Scientist: The target is an OmpR/PhoB-type domain-containing protein from Desulfurellales bacterium: MSKLYSEEDYLRVVRRCERLEEENAWLRSHLGTTTDEKRAMIRERLKIYAGEARMLMCLVHRAPRMVRTSALLLAAESEGQKKVVDVGMSRIRVALERSGGSRDMIVNLPKEGYRLTQAGLDLVRALVPDAFDGAEVRHAAA

The starting antibody Fv, numbered sequentially along each chain, is: VH: EVQLQQSGAELVKPGASVKLSCTASGFTSKNSDLHWVKQRPEQGLEWIGRIEIGDGEIRYDPKFQGKATITADTSSNSAYLQVSSLTSEDTAVYYCARLSSSVSDMAYWGQGTSVTVSS VL: DIQMTQTTSSLSASLGDRVTISCRASQDIYNLLNWYQQKPDGTVKLLIYYASSLQSGVPSRFSGSGSGTDYSLTISNLEQEDVATYFCQQDTADGATFGGGTKLEIK

This is the structural model for those sequences.
Amino acid sequence: MSKLYSEEDYLRVVRRCERLEEENAWLRSHLGTTTDEKRAMIRERLKIYAGEARMLMCLVHRAPRMVRTSALLLAAESEGQKKVVDVGMSRIRVALERSGGSRDMIVNLPKEGYRLTQAGLDLVRALVPDAFDGAEVRHAAA
Amino acid sequence: EVQLQQSGAELVKPGASVKLSCTASGFTSKNSDLHWVKQRPEQGLEWIGRIEIGDGEIRYDPKFQGKATITADTSSNSAYLQVSSLTSEDTAVYYCARLSSSVSDMAYWGQGTSVTVSS
Amino acid sequence: DIQMTQTTSSLSASLGDRVTISCRASQDIYNLLNWYQQKPDGTVKLLIYYASSLQSGVPSRFSGSGSGTDYSLTISNLEQEDVATYFCQQDTADGATFGGGTKLEIK
């Protein structure tokens, strides 16, 4: 019998699937009325579209960890291609820079996704506190 | 196959108002914006404003605040532009367009509606 | 308010030429720039989005370039059907302003 995968390769794929499932579940749980209110606050403050506001909410939720392009595209509720995400990130950069931030607060990881830096996270929370303050969840080290 | 169908040409008197319509068909995307653009004869394109279909957020160019009113009816996939207190400067072709800014929709322009303000 | 400037309002060229149309933004727009073609009959079509991305169905003789505040549309191998007015447009979501347009004619 030929072996197609090592046990480590199999476990790596399984872990990746679990992470993707967790990201999808989180995204779906934020499609309710409360998500609409948070999105409206973000749009009013940052002057970005609803799709970009959804993508920003994903970046904040995962910060400072990377959010995959596929997850960002899903959050945008777009049928477009990777370029949809790149366009959205540029608009968020414009909004952050207009508000005292810098372009490097959103980091592009080519062919994988984007992440919001800790400095970017701090700025977004300061700009739109009612959209993000109550959602802070610290992961326990122990 | 996405189409933006605009209402027919209008001949109106100074001081009146006109309400133009734009209906999307063939393909629709939630969370899309719809823009209105004015073009006077032999002149450039002027952005009037936009409405985001999902939540009804509206933005106007300051030049058109108080002059133009944008509304939408999501049940009929339609948007409307009302231009009030018409003068000869309002004689123009008015376009509705989904600009590439939403990206889930490919950019599409309606055929334009000609408005002529004449006494 | 982001202002878009196309300093050349009219351009005349020969079939087969390579022409370049310029557009300047009043501030950095992070490649959030689109190019539109308006034919003489009034039909408007997107050519280039995000500064350099070619829209589906647009001939490859159209290309976009630039960054920051300075952007260009290049038409290689000019054809009769390219007679049109070309508009740049900033796409930052805080409004959508157009350049004044560049009318291209074939001599």

Colleague: All structures and binding outcomes here are computed predictions rather than measurements.

Scientist: Take heavy-chain S29N and R59T with light-chain L32I. Is binding stronger or weaker?

Colleague: Much weaker, the prediction says. Originally, heavy-chain Ser29 grazes target Glu77, heavy-chain Arg59 lies against target Lys47 despite their shared charge, and light-chain Leu32 packs against target Ser90 and Arg91. The variant has no reliable placement, and no single edit can be blamed.

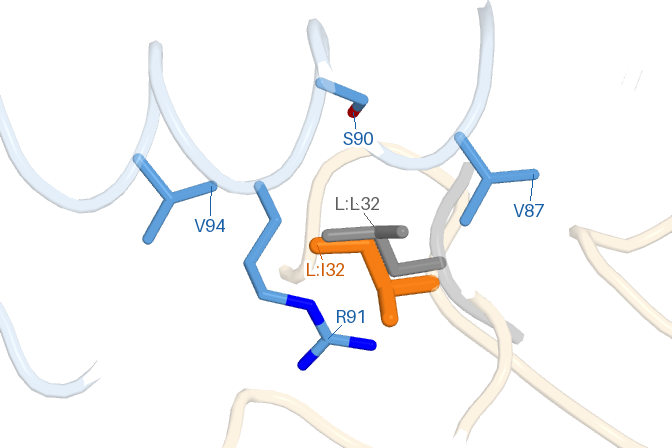
Light-chain L32I near target Ser90 and Arg91, with the old side chain gray, the new one orange and target residues blue. These views use one predicted model apiece and draw its polar contacts as dashes; the discussion ignores those that don't recur across predictions.

Scientist: Does the heavy-chain N31D variant hold the target more tightly?

Colleague: Seemingly not; its predicted grip stays similar. Asn31, in CDR-H1, hydrogen-bonds to target Arg54 and Glu77. Aspartate makes a salt bridge with Arg54 but puts negative charge beside Glu77, so attraction and repulsion may cancel.

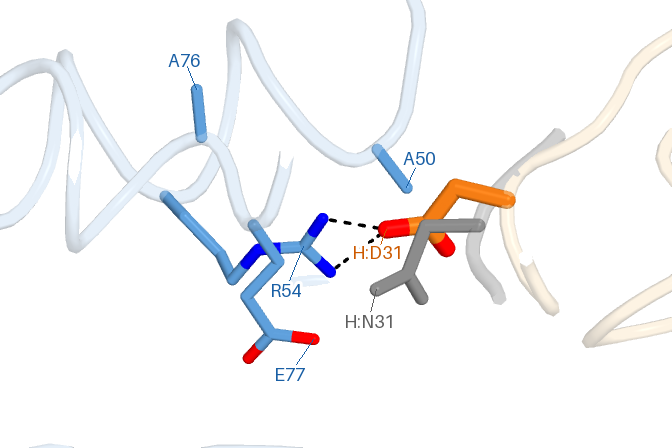
Heavy-chain N31D with target Arg54 and Glu77.

Scientist: I'm thinking about light-chain Y30R, L32M and Y50F. Worth it?

Colleague: Probably not; binding is predicted to fall sharply. These residues line a target helix. Light-chain Tyr30 rests on target Val94, Glu97 and Arg103, while light-chain Tyr50 covers target Lys83, Asp86, Val87 and Ser90. Phenylalanine lacks Tyr50's hydrogen-bonding hydroxyl, but with no dependable structure for the variant, the edits' effects can't be separated.

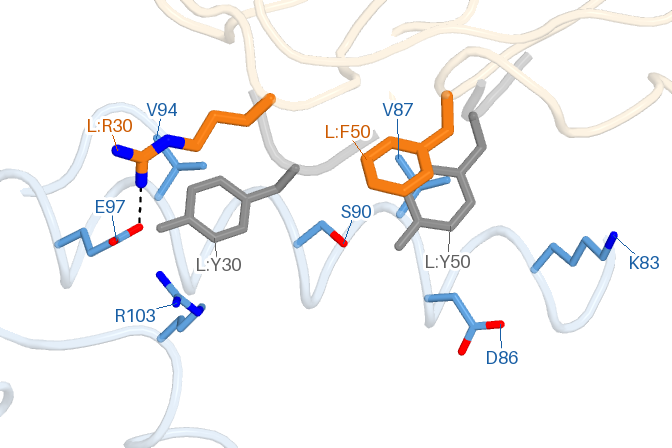
Light-chain Y30R and Y50F with target Asp86, Ser90, Val94 and Glu97.

Scientist: Does binding survive heavy-chain F27D intact?

Colleague: Yes, in the model. Neither side chain keeps contact with the target. Elsewhere, heavy-chain Ser101 gains a hydrogen bond to target Arg91 and light-chain Asp28 loses its salt bridge to target Arg103, perhaps an even trade.

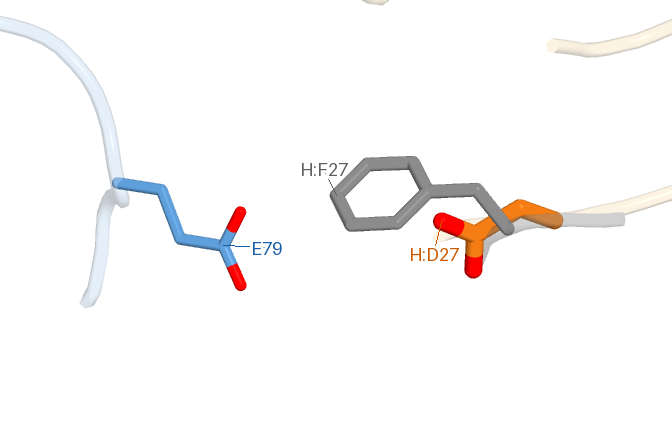
Heavy-chain F27D with target Glu79.

Scientist: Would heavy-chain S29V and R59Q with light-chain T92I hurt the grip?

Colleague: Yes, predicted binding weakens greatly, leaving no convincing complex. Light-chain Thr92 only brushes target Lys47 and Arg91 beforehand. Both variants that replace heavy-chain Ser29 and Arg59 fare badly, which casts suspicion on those positions without isolating either.

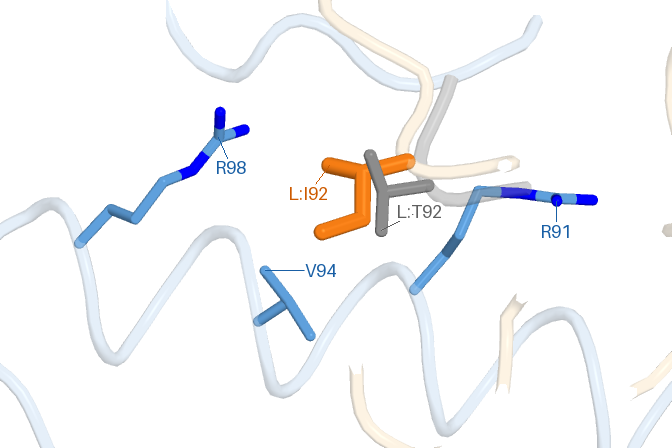
Light-chain T92I with target Arg91, Val94 and Arg98.

Scientist: After light-chain Y30Q, how well does the antibody bind?

Colleague: Better than before, by prediction, so this becomes the working design. In CDR-L1, glutamine keeps tyrosine's packing against target Val94 and Arg103 and its hydrogen bond to Glu97, though the backbone bond to target Ser90 goes. A slimmer, flexible polar side chain may fit this helix more comfortably; the contacts alone don't explain the gain.

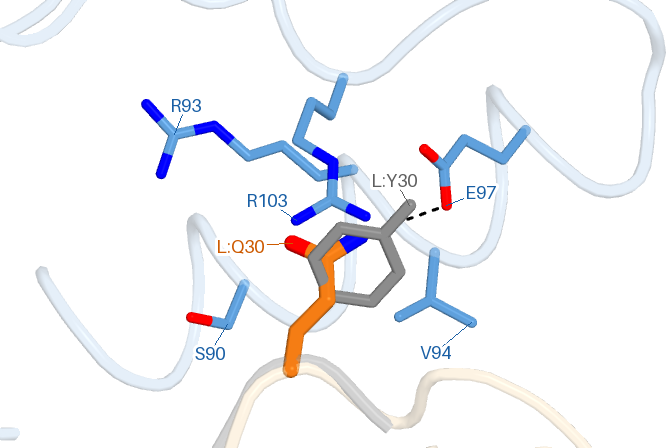
Light-chain Y30Q with target Val94, Glu97 and Arg103.

Scientist: Pick the word for binding with heavy-chain L99F added: stronger or weaker?

Colleague: Stronger, as modelled, and the edit joins the working design. Leu99 in CDR-H3 has no lasting target contact, and phenylalanine just reaches target Tyr49. Around it, heavy-chain His35 now packs against Tyr49, the heavy-chain Ser100 backbone hydrogen-bonds to target Arg91, and heavy-chain Ser102 meets target Glu52. The ring may help by settling its neighbors.

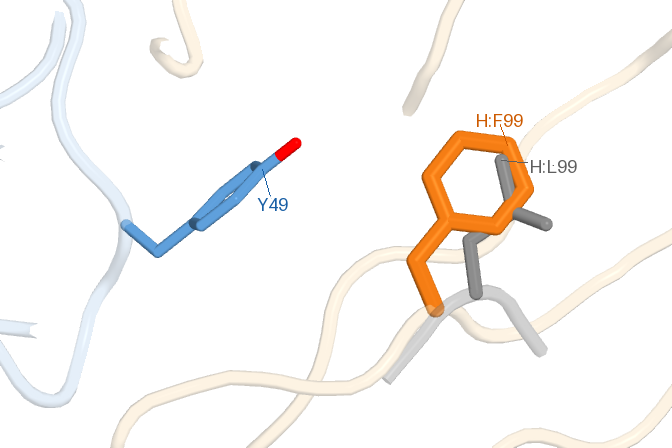
Heavy-chain L99F with target Tyr49.

Scientist: Do light-chain Q30V, D91W and T92R tighten the hold?

Colleague: Seemingly not; the predicted grip loosens drastically, with no trustworthy arrangement. In the working design, light-chain Asp91 hydrogen-bonds to target Tyr49 and forms a salt bridge with target Arg91, while light-chain Thr92 rests on target Val94. Tryptophan removes that charge pairing, and valine can't make light-chain Gln30's bond to target Glu97. Any of the edits could contribute.

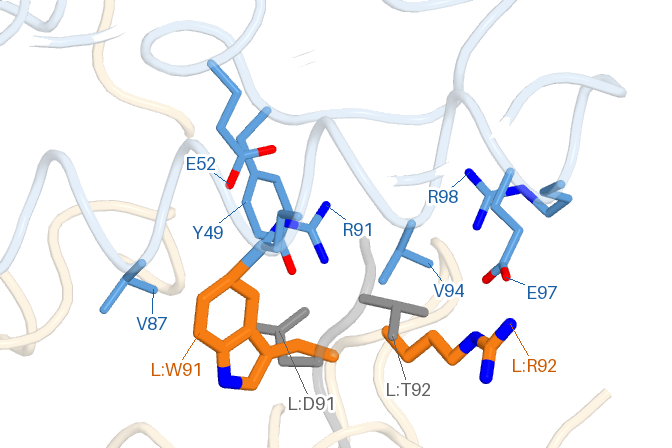
Light-chain D91W and T92R with target Tyr49, Arg91 and Val94.

Scientist: Is light-chain L32E on its own worth making?

Colleague: Probably not; a steep fall in binding is predicted, and the model can't settle on a complex. Leu32 packs against target Ser90 and Arg91. An acid near arginine sounds attractive, but this spot probably needs leucine's nonpolar shape, and burying a charge is costly.

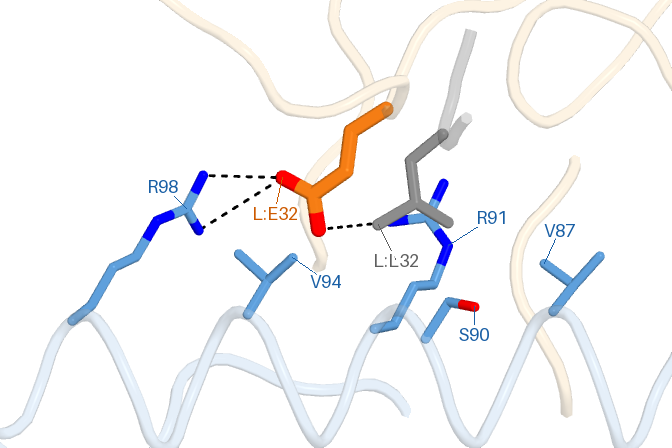
Light-chain L32E with target Ser90 and Arg91.

Scientist: Does binding come through light-chain D94G intact?

Colleague: Yes, it's expected to stay about level. Asp94 in CDR-L3 lies against target Lys47 and makes a salt bridge with Arg98; glycine hardly reaches either. That bridge seems dispensable, perhaps because water competes for the charges. The working design keeps Asp94 for now.

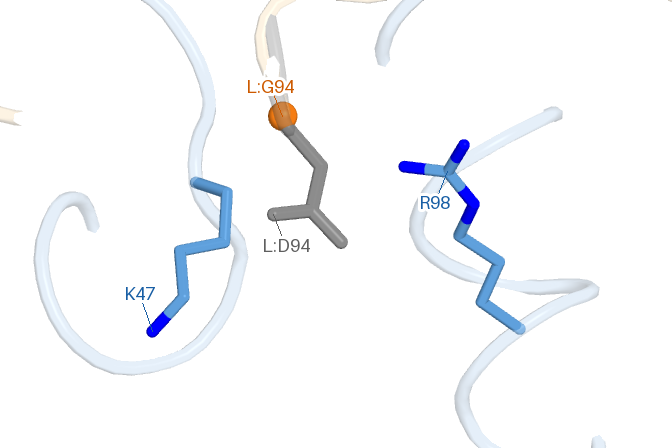
Light-chain D94G with target Lys47 and Arg98.

Scientist: Would D94G hurt alongside light-chain G95T and heavy-chain E52D?

Colleague: No, predicted binding improves, and all three edits enter the working design. In CDR-H2, the shorter Asp52 keeps the salt bridge to target Arg43 but gives up the one to Arg39. Light-chain position 95 stays clear of the target. Heavy-chain Asn31 gains hydrogen bonds to the backbone of target Ala76 and Glu77, while CDR-H3 loses backbone bonds to target Arg91 and Glu79. Since D94G alone is neutral, the gain presumably needs one or both of the others.

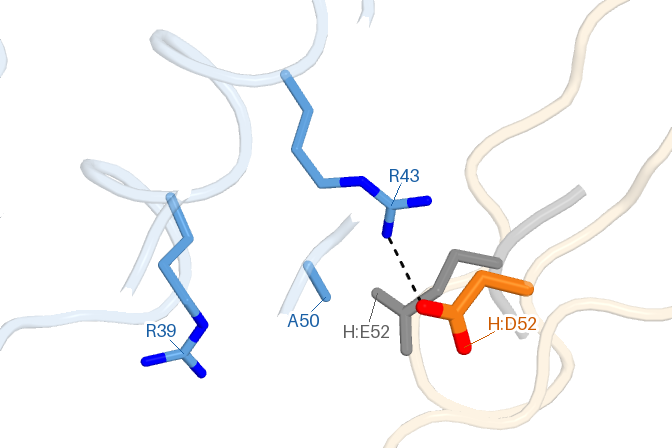
Heavy-chain E52D with target Arg39 and Arg43.

Scientist: After heavy-chain S29I, how well does it bind?

Colleague: Less well, the model suggests. Ser29 now hydrogen-bonds to the backbone of target Glu77, whereas isoleucine makes no stable contact. Heavy-chain Asn31 also loses its bonds to target Arg54, Ala76 and Glu77, which new CDR-H3 bonds to target Ser78 and Glu79 apparently can't offset. The small serine may anchor CDR-H1.

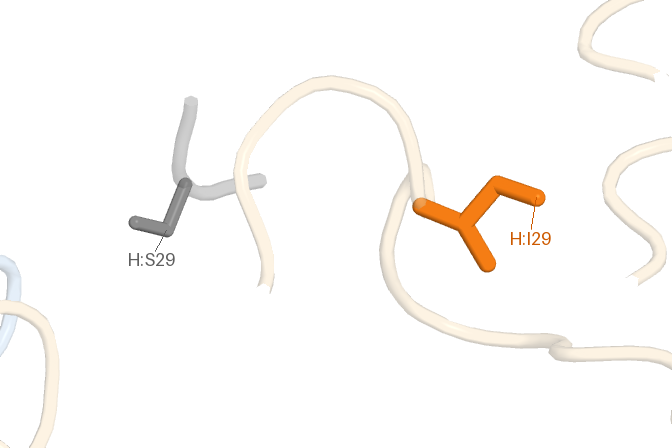
Heavy-chain S29I, with the old binder laid onto the new pose and no target residue close enough to draw.

Scientist: And with heavy-chain S102M, stronger or weaker?

Colleague: Far weaker in the prediction. Ser102 only skims target Val84 and Arg91. Methionine presses against target Gly51, Glu52, Ala76 and Val84, but heavy-chain His35 comes away from target Tyr49. The added bulk may wedge the interface out of position, so more contact needn't mean a better fit.

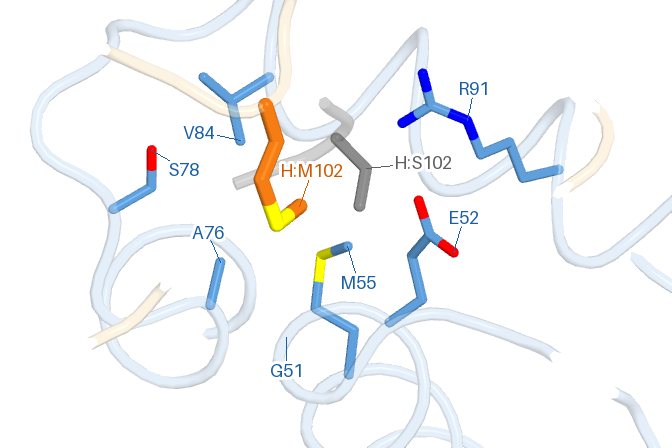
Heavy-chain S102M with target Gly51, Glu52, Ala76 and Val84.

Scientist: Does heavy-chain D33S give a tighter hold?

Colleague: Seemingly not; the modelled grip loosens. Asp33 forms a salt bridge with target Arg43 and packs against Tyr49. Serine loses the bridge and scarcely reaches the ring, and the contacts of heavy-chain His35 with target Tyr49 and light-chain Gln30 with target Arg103 also go. This acid likely helps position the interface.

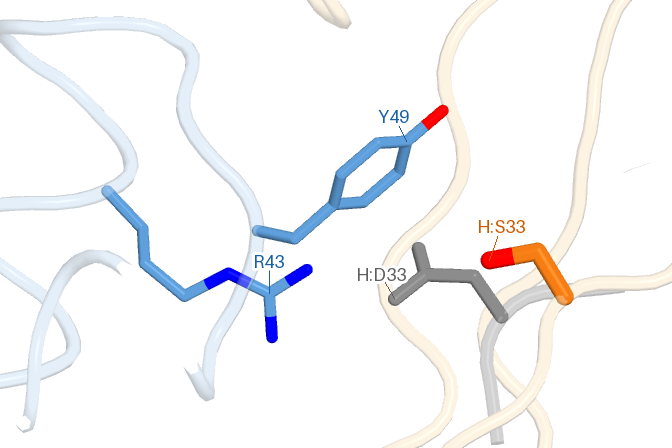
Heavy-chain D33S with target Arg43 and Tyr49.

Scientist: What about heavy-chain T28A and S102Q with light-chain Y50G? Worthwhile?

Colleague: Probably not; a large drop in binding is predicted. Heavy-chain Ala28 loses threonine's hydrogen bond to target Glu79, and heavy-chain Gln102 puts bulk against target Gly51. Light-chain Gly50 trades tyrosine's broad packing and hydrogen bonds for a faint touch on target Val87. Each is a plausible cause.

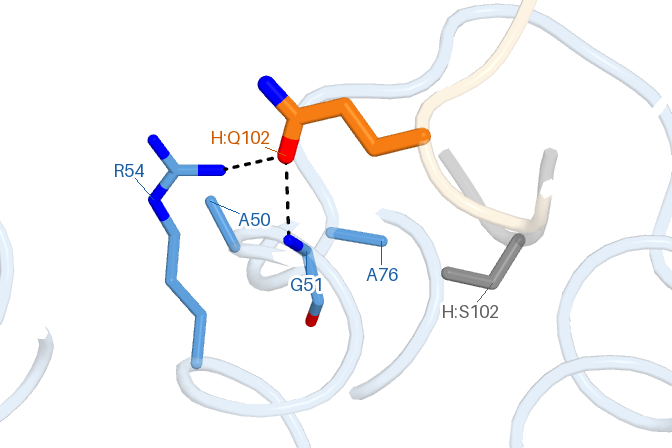
Heavy-chain S102Q with target Ala50 and Gly51, the old binder laid onto the new pose.

Scientist: Does binding survive heavy-chain R50H with light-chain D28E and D91Y?

Colleague: No, it's predicted to weaken severely. Heavy-chain His50 relieves arginine's charge repulsion with target Arg43 but gives up close packing on target Tyr49. Light-chain Glu28 keeps the salt bridge to target Arg103. Light-chain Tyr91 still touches target Arg91 but loses the salt bridge and the Tyr49 contacts. Despite new light-chain contacts with target Arg98, stripping support from Tyr49 and Arg91 may be the shared cost.

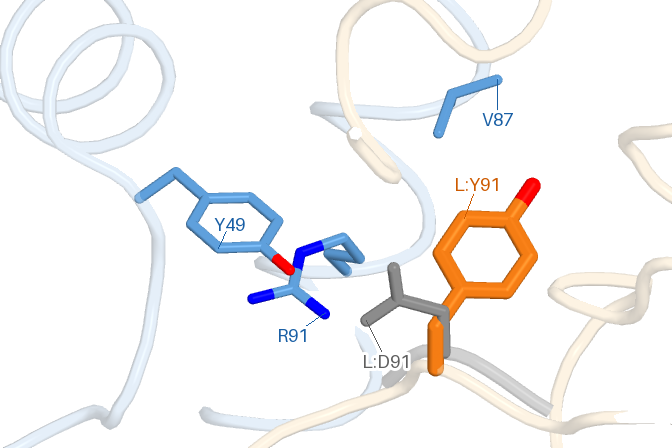
Light-chain D91Y with target Tyr49 and Arg91.

Scientist: Would light-chain Y50D hurt the grip?

Colleague: Yes, badly, according to the prediction, which finds no credible docking. Tyr50 in CDR-L2 spreads across the target helix, hydrogen-bonding to Ser90 and the Asp86 backbone. Aspartate lacks that reach and may be repelled by Asp86. The variants carrying phenylalanine or glycine here also fare poorly, though alongside other edits.

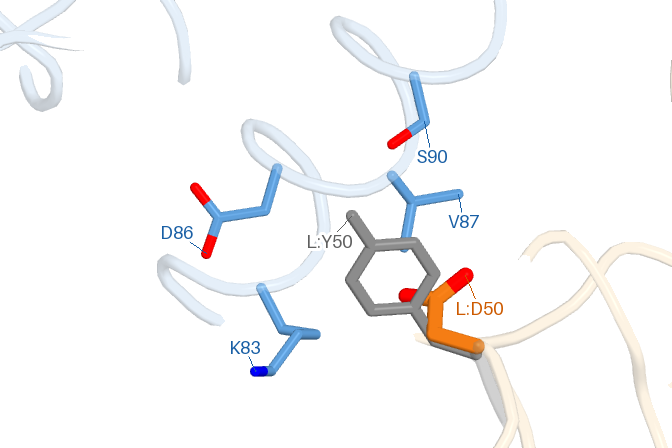
Light-chain Y50D with target Lys83, Asp86, Val87 and Ser90, the variant laid onto the earlier design's pose.

Scientist: Which design comes out best overall?

Colleague: The one with heavy-chain E52D and L99F and light-chain Y30Q, D94G and G95T. It has a confidently modelled interface and is predicted to bind far better than the start: VH: EVQLQQSGAELVKPGASVKLSCTASGFTSKNSDLHWVKQRPEQGLEWIGRIDIGDGEIRYDPKFQGKATITADTSSNSAYLQVSSLTSEDTAVYYCARFSSSVSDMAYWGQGTSVTVSS VL: DIQMTQTTSSLSASLGDRVTISCRASQDIQNLLNWYQQKPDGTVKLLIYYASSLQSGVPSRFSGSGSGTDYSLTISNLEQEDVATYFCQQDTAGTATFGGGTKLEIK

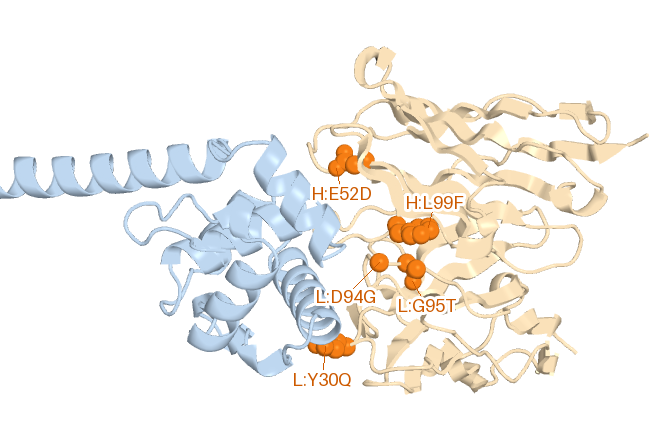
The final complex, with the target pale blue, the binder pale orange and side chains that differ from the start as orange spheres.

Scientist: So what does this target want from a binder?

Colleague: The predictions favor acids around target Arg43, at heavy-chain positions 33, 52, 55 and 57, and close packing around target Tyr49 from heavy-chain Asp33, His35 and Arg50, apparently aided by Phe99. Light-chain Asp91 links target Tyr49 and Arg91.

Along the target helix from Lys83 to Arg98, they favor light-chain tyrosine at 50, nonpolar leucine at 32 and polar glutamine at 30. The target loop around Glu77 suits small hydrogen-bonding residues: heavy-chain Thr28, Ser29 and Asn31.

They argue against acids at light-chain 32 or 50, bulk at heavy-chain 102, and removing heavy-chain Ser29's hydroxyl or Asp33's charge. Salt bridges need judging individually: the one from light-chain Asp94 can go with no predicted loss of binding.